# Shaping an antibody Fv against a UPF0175 family protein

Target, a UPF0175 family protein from Cyanophyceae (possibly one domain): MQITIDVPDNVAQRLSAEWGDVSHRLLEILVAEAYRSGIITAPEVCQILQLPSRLETHTFLKRMKVYLNHEGSEQLVNDIQTLLQELKTH

Starting antibody Fv: VH: QVQLQQPGAELVKPGTSMKLSCKASGYTFTDYFMHWVKQRPGQGLEWIGMINPEIGNAKYNENFKSKATLTVDKSSSTAYMQFSSLTSEDSAVYYCVREDYEDGDVDGYFLYWGQGTTLTVSS VL: DIVLTQSPASLAVSLGQRATISCRASESLDWDGVLLLHWYQQKPGQPPKLLIFRASTLQSGIPVRFSGSGSRTDFTLTINPVEADDVATYYCHQYFKNPATFGSGTKLEIK

The two are predicted to dock like this:
Amino acid sequence: MQITIDVPDNVAQRLSAEWGDVSHRLLEILVAEAYRSGIITAPEVCQILQLPSRLETHTFLKRMKVYLNHEGSEQLVNDIQTLLQELKTH
Amino acid sequence: QVQLQQPGAELVKPGTSMKLSCKASGYTFTDYFMHWVKQRPGQGLEWIGMINPEIGNAKYNENFKSKATLTVDKSSSTAYMQFSSLTSEDSAVYYCVREDYEDGDVDGYFLYWGQGTTLTVSS
Amino acid sequence: DIVLTQSPASLAVSLGQRATISCRASESLDWDGVLLLHWYQQKPGQPPKLLIFRASTLQSGIPVRFSGSGSRTDFTLTINPVEADDVATYYCHQYFKNPATFGSGTKLEIK
């Protein structure tokens, strides 16, 4: 299934500069949030993202918890929250 | 020392709603998923659902999503399960369980169980 | 949903003998070489107690006469030798996918 959303231009520009591949990074954020909400399990994260190992899945989920707890740049974290809110409206 | 404290027994009438508590101590409450498990007299274990105390989001077994609502109170380190409209089929022991794992892992198992609350729904 | 089929439903074993309990999963529980199947013991009036996690890792404080083995979908709990304290019901459990599921249980008795 494909999902299309409208993103404010200034947010989209900053995200592209930070991530390069916005689509893949957005999928990573969605999957990490689904894990935190109990929607999917760690093996399912591994399968959806095609991660190479159980260890890489642990590393991914720990990294994403750090990002979601605002240990990245404040602007990047605000942009992620904006995208999460847009996804909820679709 | 990890502890999950539950009331031992509750007696209620059909058609009422009720909130079971699970008070956690001995660890950082928001760091671990909390699960709830039902066991009817003389029967097996049935997973009700789980909640992430850090964000308050819950996931339910399809069989329970219209029956139970999971919530947490971070300030008291307490997880709750609220029933909608009780029937005799809800008479069971209800356990809270902390999902546990080895350091650094994200695939957990059920190590720390509450003692269970025996709920009796009787007219 | 991943279905866990336990057998037998009940088992009577003489003291000092071997008890073998089987759990079969409807889907593979193998994640990168780790088997996400767990075993619990439950005595009347008590919550379940973790015996073995990840198919074969013995939980701290559990006697070495409990052991677990398996592959992808077929798992075994072994109690050898069986002691009187082992009278209980045994459950297998998976959380590879939501919903988490348990086997229907195996009741162990001493004959």
């Amino acid at each position: 299934m494909q999902i299309t959303i409208d993103v404010p231009d200034n947010v989209a520009q900053r995200l592209s500069a930070e991530w390069g591949d916005v689509s893949h990074r957005l999928l990573e954020i969605l999957v990490a949030e689904a894990y935190r909400s109990g929607i999917i399990t760690a093996p399912e994260v591994c399968q959806i993202l095609q991660l190479p190992s159980r260890l890489e899945t642990h590393t991914f989920l720990k990294r994403m918890k750090v990002y979601l707890n605002h240990e990245g740049s404040e602007q990047l974290v605000n942009d992620i929250q904006t995208l999460l809110q847009e996804l909820k409206t679709h | 020392q990890v502890q999950l404290q539950q009331p031992g027994a509750e007696l209620v009438k059909p058609g009422t709603s009720m909130k079971l508590s699970c008070k956690a101590s001995g660890y950082t409450f928001t760091d671990y998923f909390m699960h709830w498990v039902k066991q009817r007299p003389g029967q097996g274990l049935e997973w009700i659902g789980m909640i992430n105390p850090e964000i308050g989001n819950a996931k339910y077994n399809e069989n329970f999503k219209s029956k139970a609502t999971l919530t947490v109170d971070k300030s008291s380190s307490t997880a709750y399960m609220q029933f909608s409209s009780l029937t005799s089929e809800d008479s069971a022991v209800y356990y809270c369980v902390r999902e546990d794992y080895e350091d650094g892992d994200v695939d957990g198992y059920f190590l720390y169980w509450g003692q269970g609350t025996t709920l009796t729904v009787s007219s | 949903d991943i279905v866990l089929t336990q057998s037998p439903a009940s088992l009577a074993v003489s003291l000092g003998q071997r008890a073998t309990i089987s759990c079969r999963a409807s889907e593979s529980l193998d994640w990168d070489g780790v088997l996400l199947l767990h075993w619990y013991q439950q005595k009347p009036g008590q919550p379940p107690k973790l015996l073995i996690f990840r198919a074969s890792t013995l939980q701290s404080g559990i006697p070495v006469r409990f052991s677990g083995s398996g592959s992808r979908t077929d798992f075994t709990l072994t109690i050898n030798p069986v002691e009187a304290d082992d009278v209980a019901t045994y459950y297998c459990h998976q959380y590879f996918k939501n919903p988490a599921t348990f086997g229907s249980g195996t009741k162990l008795e001493i004959k």

The site is largely helical. It includes Tyr35, Arg36 and Ser37, a loop from Gly38 to Thr41, a patch around Pro43, and a basic stretch from Arg54 to Lys65. Binder residues are marked HC (heavy chain) or LC (light chain), and unmarked residues are the target's. Numbering is sequential along each chain. Nothing here is measured: all structures and effects on binding are model predictions.

## The light-chain loops and their neighbours

Problem 1. What is the predicted effect on binding of proline in place of HC Tyr101 and leucine in place of LC Tyr95?

Solution. Improvement, and this becomes the running best. HC 101 has no lasting contact either way, and LC Leu95 only grazes Thr41, where tyrosine packed. Nearby, HC Asp103 gains a salt bridge to Lys65, HC Asp105 loses one to Arg54, and the backbone hydrogen bond to Tyr35 passes from HC Val106 to HC Gly104. Proline may reshape CDR-H3, though neither change is tested alone.

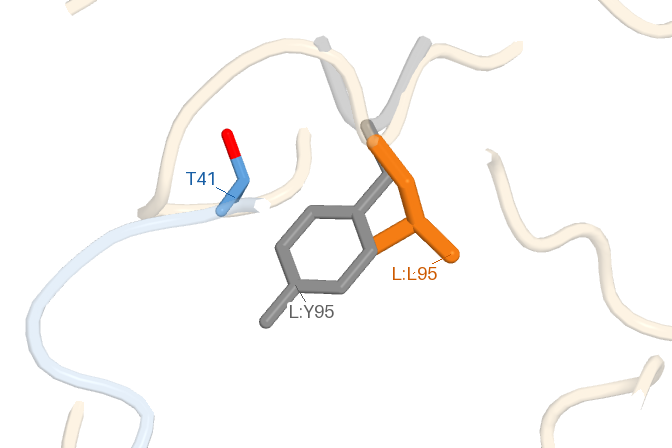
Leucine in place of LC Tyr95 beside Thr41, with the old side chain gray, the new one orange and target residues blue. Only one of the repeated predictions is pictured each time, with dashes for its possible hydrogen bonds; the text goes by what most predictions agree on, which may be fewer bonds.

Problem 2. What do asparagine in place of LC Asp32 and valine in place of LC Leu36 do to predicted affinity?

Solution. They lower it, so the running best stands. In CDR-L1, LC Asp32 packs against Ser53 and Arg54 and hydrogen-bonds to the Arg54 backbone. Asparagine merely brushes this area, and the shorter LC Val36 loses a faint contact with Pro43. The missing hydrogen bond is a plausible cost.

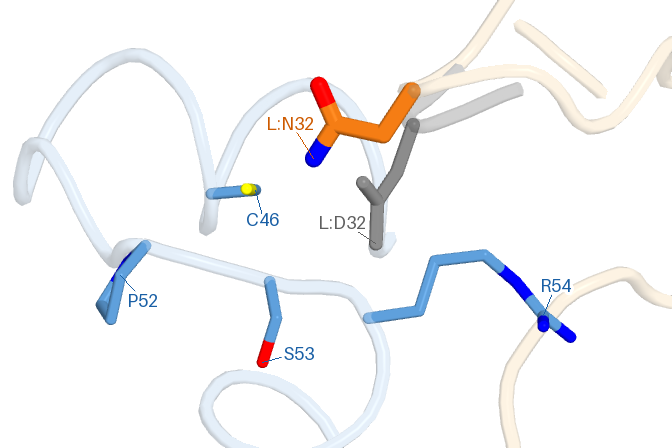
Asparagine in place of LC Asp32, with Cys46, Pro52, Ser53 and Arg54.

Problem 3. How is the design expected to fare with asparagine in place of HC Lys59, serine in place of LC Trp31, tyrosine in place of LC Val34 and tyrosine in place of LC Leu95?

Solution. Worse than the running best. LC Trp31 covers Ala42, Pro43, Cys46, Arg54 and Thr57, whereas serine just reaches Pro43. HC Asn59 adds a hydrogen bond to the Gly38 backbone, LC Tyr34 still lies against Arg54, and LC Tyr95 packs on Thr41. Losing the broad indole surface probably outweighs these gains.

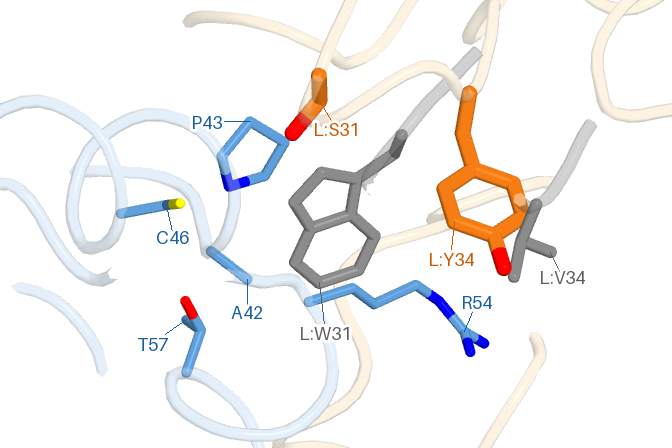
Serine in place of LC Trp31 and tyrosine in place of LC Val34, with Ala42, Pro43, Cys46, Arg54 and Thr57.

## The surfaces around Ser37 and Arg54

Problem 4. Do leucine in place of HC Asn57 and aspartate in place of LC Val34 reduce predicted binding?

Solution. Yes, and both are dropped. Leucine in CDR-H2 still rests on Ser37 but cannot keep asparagine's hydrogen bond to it. LC Asp34 gains a salt bridge with Arg54, which may not repay the cost of stripping water from a charged group.

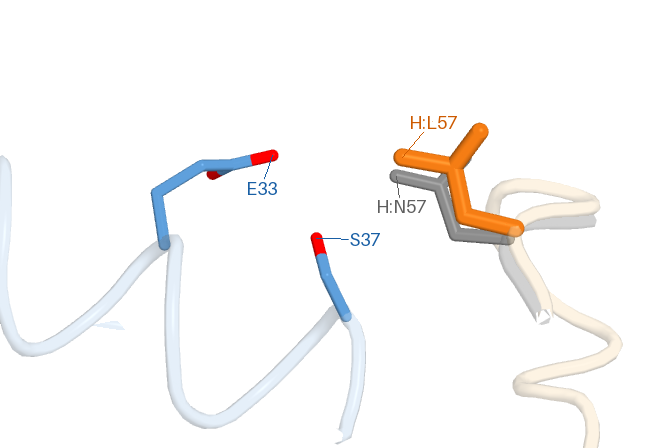
Leucine in place of HC Asn57, with Glu33 and Ser37.

Problem 5. Is the target predicted to be held less tightly with threonine in place of HC Ala58, tyrosine in place of HC Pro101, phenylalanine in place of LC Trp31 and tyrosine in place of LC Leu95?

Solution. Yes, far less tightly. This undoes step 1. LC Phe31 reaches the same residues as tryptophan with a smaller ring, and HC 58 stays marginal to Ser37. Elsewhere, despite some new contacts, HC Phe33 leaves Tyr35, HC Lys59 leaves Gly38, and HC Glu54 loses its hydrogen bond to Asn69. No single change can be blamed.

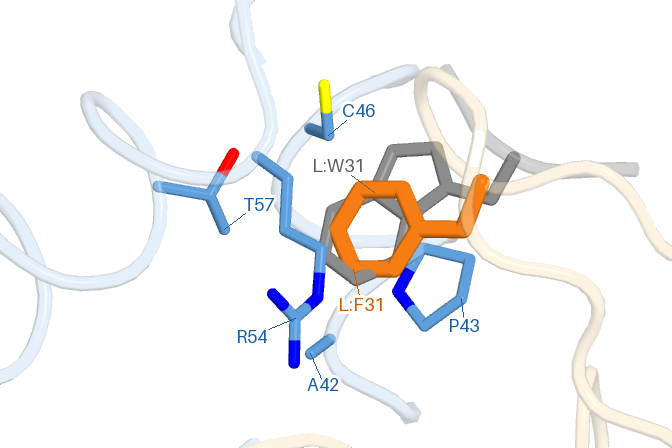
Phenylalanine in place of LC Trp31, with Ala42, Pro43, Cys46, Arg54 and Thr57.

Problem 6. How does a variant with phenylalanine in place of HC Ile55 and asparagine in place of HC Asp105 compare in computed affinity?

Solution. It falls far short of the running best. HC Ile55 packs against Arg36, and HC Asp105 hydrogen-bonds to His58. The variant cannot be placed reliably on the target, so its contacts are unknown. Added bulk or lost negative charge could be responsible.

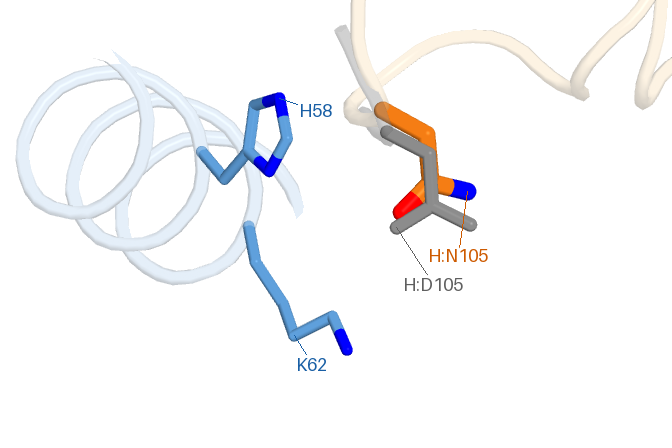
Asparagine in place of HC Asp105, with His58 and Lys62.

Problem 7. What is the predicted consequence for binding of tryptophan in place of HC Phe33 and tyrosine in place of LC Leu36?

Solution. A large decline. The bigger CDR-H1 ring packs on Arg36 instead of Tyr35, and LC Tyr36 skims Arg54 instead of Pro43. HC Met50 also loses Gly38, HC Val106 loses Thr57, and LC Asp32 loses Ser53. Such scattered losses suggest that the extra bulk shifts the fit.

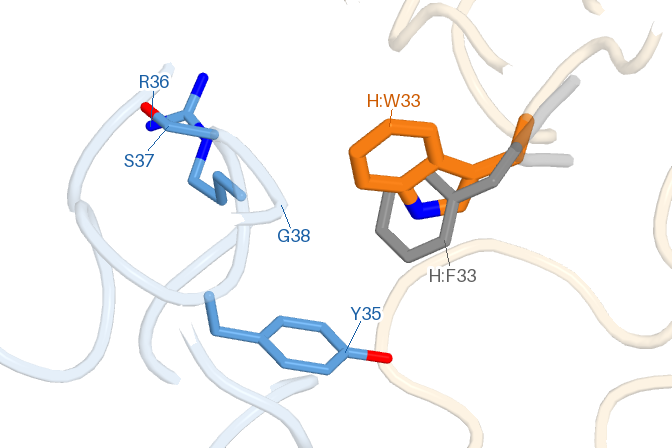
Tryptophan in place of HC Phe33, with Tyr35, Arg36, Ser37 and Gly38.

## The Gly38 loop and the face toward Lys62

Problem 8. What happens to modelled affinity with tyrosine in place of LC Asp30 and serine in place of LC Asn98?

Solution. It rises, and both changes join the running best. LC 30 makes no stable contact before or after. In CDR-L3, LC Ser98 gives up a hydrogen bond to the Gly38 backbone and sits lightly by Gly38, Ile39, Thr41 and Glu44. The contacts do not explain the gain.

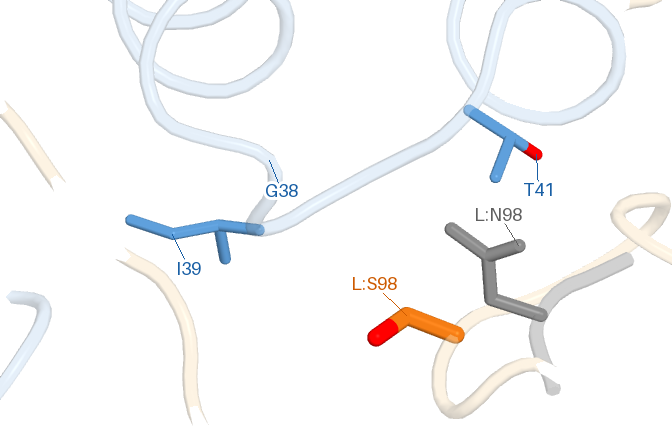
Serine in place of LC Asn98, with Gly38, Ile39 and Thr41.

Problem 9. How is the design predicted to fare with asparagine in place of HC Asp31, proline in place of HC Gly104, serine in place of HC Val106 and phenylalanine in place of LC Leu95?

Solution. Better, and all four are carried forward. HC Pro104 trades glycine's backbone hydrogen bonds to Tyr35 and His58 for packing against Tyr35, Leu61 and Lys62, while HC Asp103 now hydrogen-bonds to Tyr35. LC Phe95 packs on Thr41, and HC 31 remains peripheral to Lys65. HC Ser106 gives up valine's packing on Ala42, Thr57 and His58, and HC Glu102 and HC Asp105 lose Lys62 and His58 respectively. A stiffer loop with a new nonpolar contact may outweigh those losses.

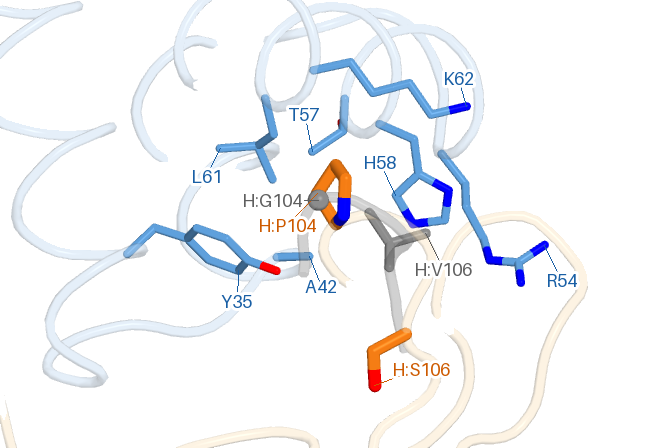
Proline in place of HC Gly104 and serine in place of HC Val106, with Tyr35, Ala42, His58, Leu61 and Lys62.

Problem 10. Is binding expected to weaken with serine in place of HC Asn52, tyrosine in place of HC Glu54, threonine in place of HC Ile55 and histidine in place of HC Ser106?

Solution. Yes, greatly, and no dependable complex emerges. In the running best, HC Asn52 hydrogen-bonds to the Arg36 backbone, HC Glu54 engages Lys65 and Asn69, and HC Ile55 lies on Arg36, while HC Ser106 hardly meets His58. Replacing three CDR-H2 anchors together is the likely cause.

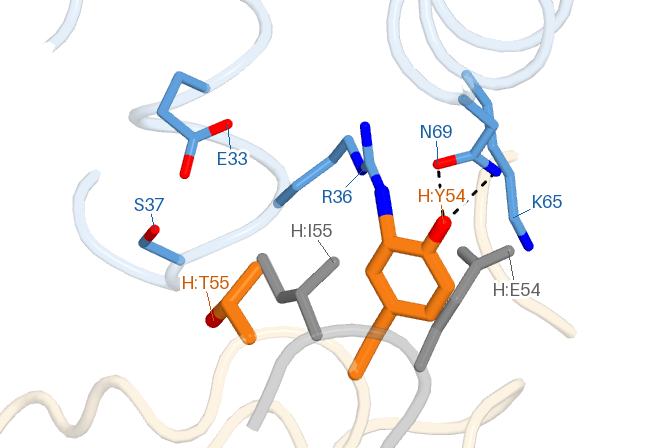
Tyrosine in place of HC Glu54 and threonine in place of HC Ile55, with Arg36, Ser37, Lys65 and Asn69.

Problem 11. Does the predicted grip loosen with aspartate in place of HC Asn52, aspartate in place of HC Pro104, threonine in place of LC Phe95 and asparagine in place of LC Ser98?

Solution. Yes, so the running best stays. HC Asp52 swaps its hydrogen bond for a salt bridge with Arg36, and LC Asn98 regains the bond to Gly38. However, HC Asp104 no longer packs on Tyr35, LC Thr95 scarcely reaches Thr41, and salt bridges from HC Glu54 to Lys65 and HC Asp105 to Lys62 disappear. The new polar contacts apparently do not compensate.

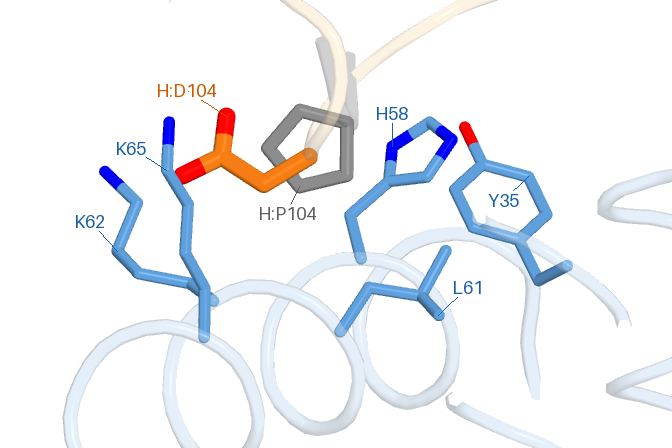
Aspartate in place of HC Pro104, with Tyr35, Leu61, Lys62 and Lys65.

Problem 12. How does computed affinity compare with tryptophan in place of LC Lys97 and leucine in place of LC Ser98?

Solution. It falls well below the running best. LC Trp97 still packs on Glu44 but removes a positive charge beside that acid. LC Leu98 presses against Ile39, Ile40 and Thr41, while HC Met50 loses Gly38. The loop may have little room for extra bulk.

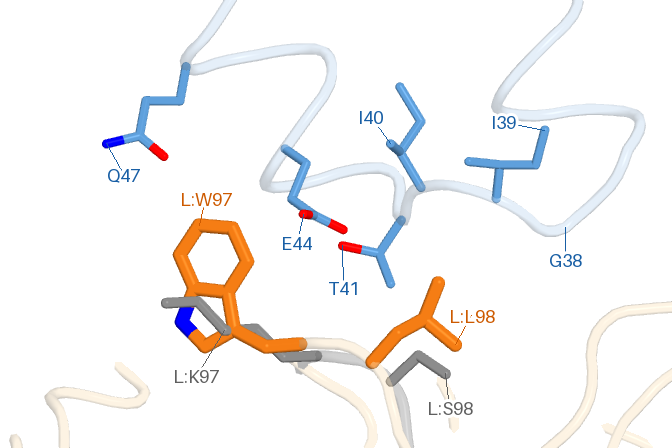
Tryptophan in place of LC Lys97 and leucine in place of LC Ser98, with Gly38, Ile39, Ile40, Thr41 and Glu44.

Problem 13. What is the predicted binding effect of arginine in place of HC Lys59, arginine in place of HC Pro104, threonine in place of LC Leu36 and glutamine in place of LC Ser98?

Solution. A steep decline. HC Arg104 loses the Tyr35 packing and brings positive charge close to Lys65, a likely source of repulsion. HC Arg59 stays on Gly38, LC Thr36 loses touch with Pro43, and LC Gln98 hydrogen-bonds to the Gly38 backbone. Both replacements for the proline lose Tyr35, although neither is tested alone.

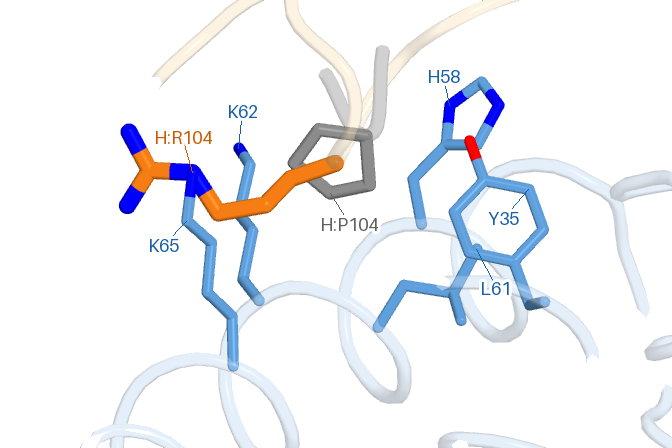
Arginine in place of HC Pro104, with Tyr35, Leu61, Lys62 and Lys65.

## The Pro43 patch and the CDR-H2 edge

Problem 14. What do tyrosine in place of LC Asp32 and tyrosine in place of LC Phe96 do to expected affinity?

Solution. They lower it. LC Tyr96 keeps the backbone hydrogen bond to Thr41 and the packing on Pro43. LC Tyr32 extends its packing to Cys46 and Pro52 but hydrogen-bonds to the backbone of Leu51 instead of Arg54. As in step 2, losing the acid and its bond to Arg54 may be the cost.

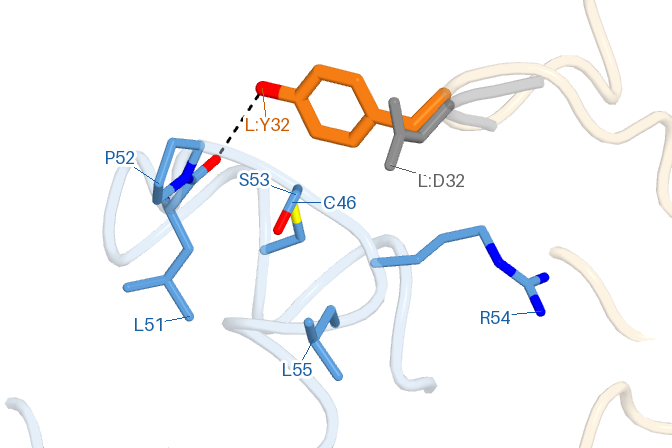
Tyrosine in place of LC Asp32, with Cys46, Leu51, Pro52, Ser53 and Arg54.

Problem 15. How is the design predicted to fare with aspartate in place of LC Tyr30, phenylalanine in place of LC Trp31, tyrosine in place of LC Phe95 and asparagine in place of LC Ser98?

Solution. Worse. LC 30 stays clear of the target, both new rings keep their predecessors' partners, and LC Asn98 bonds to Gly38 again. These contacts leave the decline unexplained, though the variant undoes step 8 and, like step 5, shrinks the ring at LC 31.

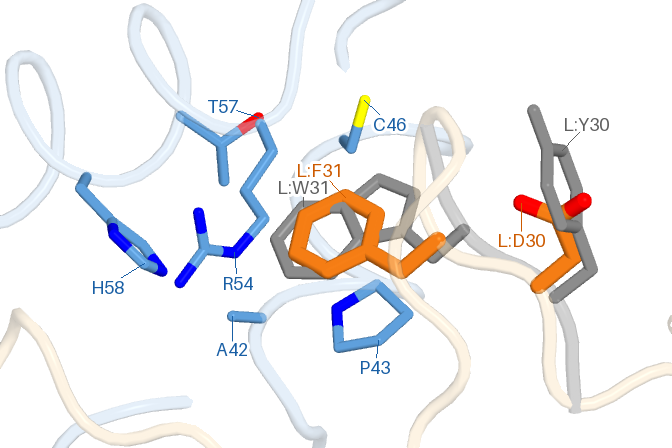
Aspartate in place of LC Tyr30 and phenylalanine in place of LC Trp31, with Ala42, Pro43, Cys46, Arg54 and Thr57.

Problem 16. Do histidine in place of HC Ile55 and glutamine in place of HC Lys59 reduce modelled binding?

Solution. Yes, and neither is kept. HC His55 still packs on Arg36, and HC Gln59 adds Ile39 to its contact with Gly38. The contacts offer no clear reason, though isoleucine may better suit the aliphatic stem of Arg36.

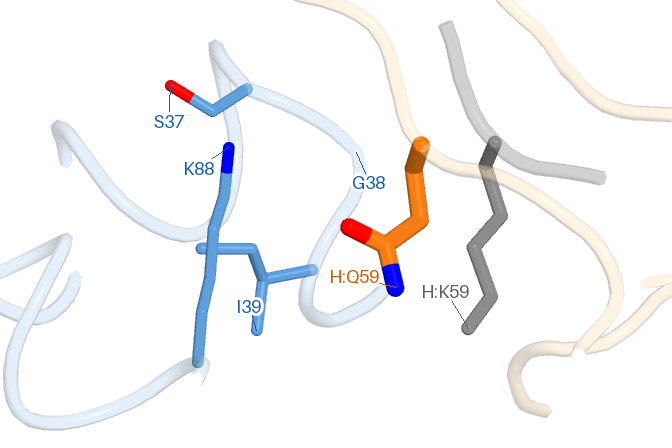
Glutamine in place of HC Lys59, with Ser37, Gly38 and Ile39.

## The whole interface

The best design comes from step 9 and is predicted to bind far better than the start, with a confidently modelled interface. It carries HC Asn31, HC Pro101, HC Pro104, HC Ser106, LC Tyr30, LC Phe95 and LC Ser98.

Its sequence: VH: QVQLQQPGAELVKPGTSMKLSCKASGYTFTNYFMHWVKQRPGQGLEWIGMINPEIGNAKYNENFKSKATLTVDKSSSTAYMQFSSLTSEDSAVYYCVREDPEDPDSDGYFLYWGQGTTLTVSS VL: DIVLTQSPASLAVSLGQRATISCRASESLYWDGVLLLHWYQQKPGQPPKLLIFRASTLQSGIPVRFSGSGSRTDFTLTINPVEADDVATYYCHQFFKSPATFGSGTKLEIK

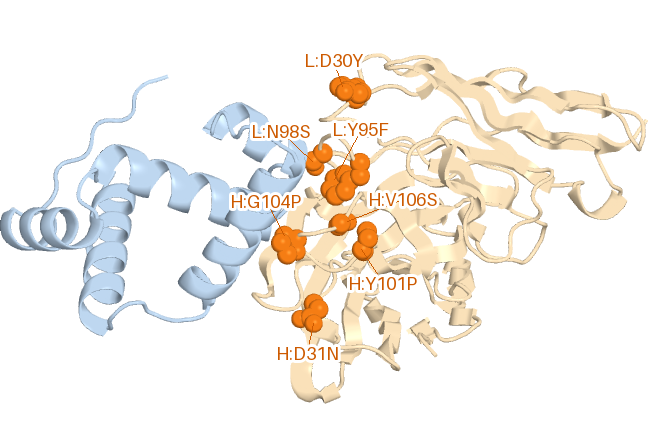
The final complex, with the target pale blue, the binder pale orange and side chains that differ from the start as orange spheres.

Because every step combines changes, preferences at single positions are inferences. The predictions favor nonpolar packing by LC Trp31 on the patch around Pro43, HC Pro104 against Tyr35, Leu61 and Lys62, HC Phe33 and HC Ile55 near Arg36, and LC Phe95 and LC Phe96 along Thr41 and Pro43.

Around these, they favor acids facing the basic stretch: HC Glu54 and HC Asp103 at Lys65, HC Asp105 at Lys62, and HC Asp107 and LC Asp32 at Arg54. HC Asn52 and HC Asn57 supply hydrogen bonds to Arg36 and Ser37, while a small residue suits LC 98 and proline appears to suit HC 101.

The predictions argue against a smaller side chain at LC 31, added bulk at HC 33 or LC 98, charge at HC 104, and replacing several CDR-H2 anchors at once. An extra salt bridge or hydrogen bond is not enough to make a design better, since several variants gain one and are still predicted to bind less well.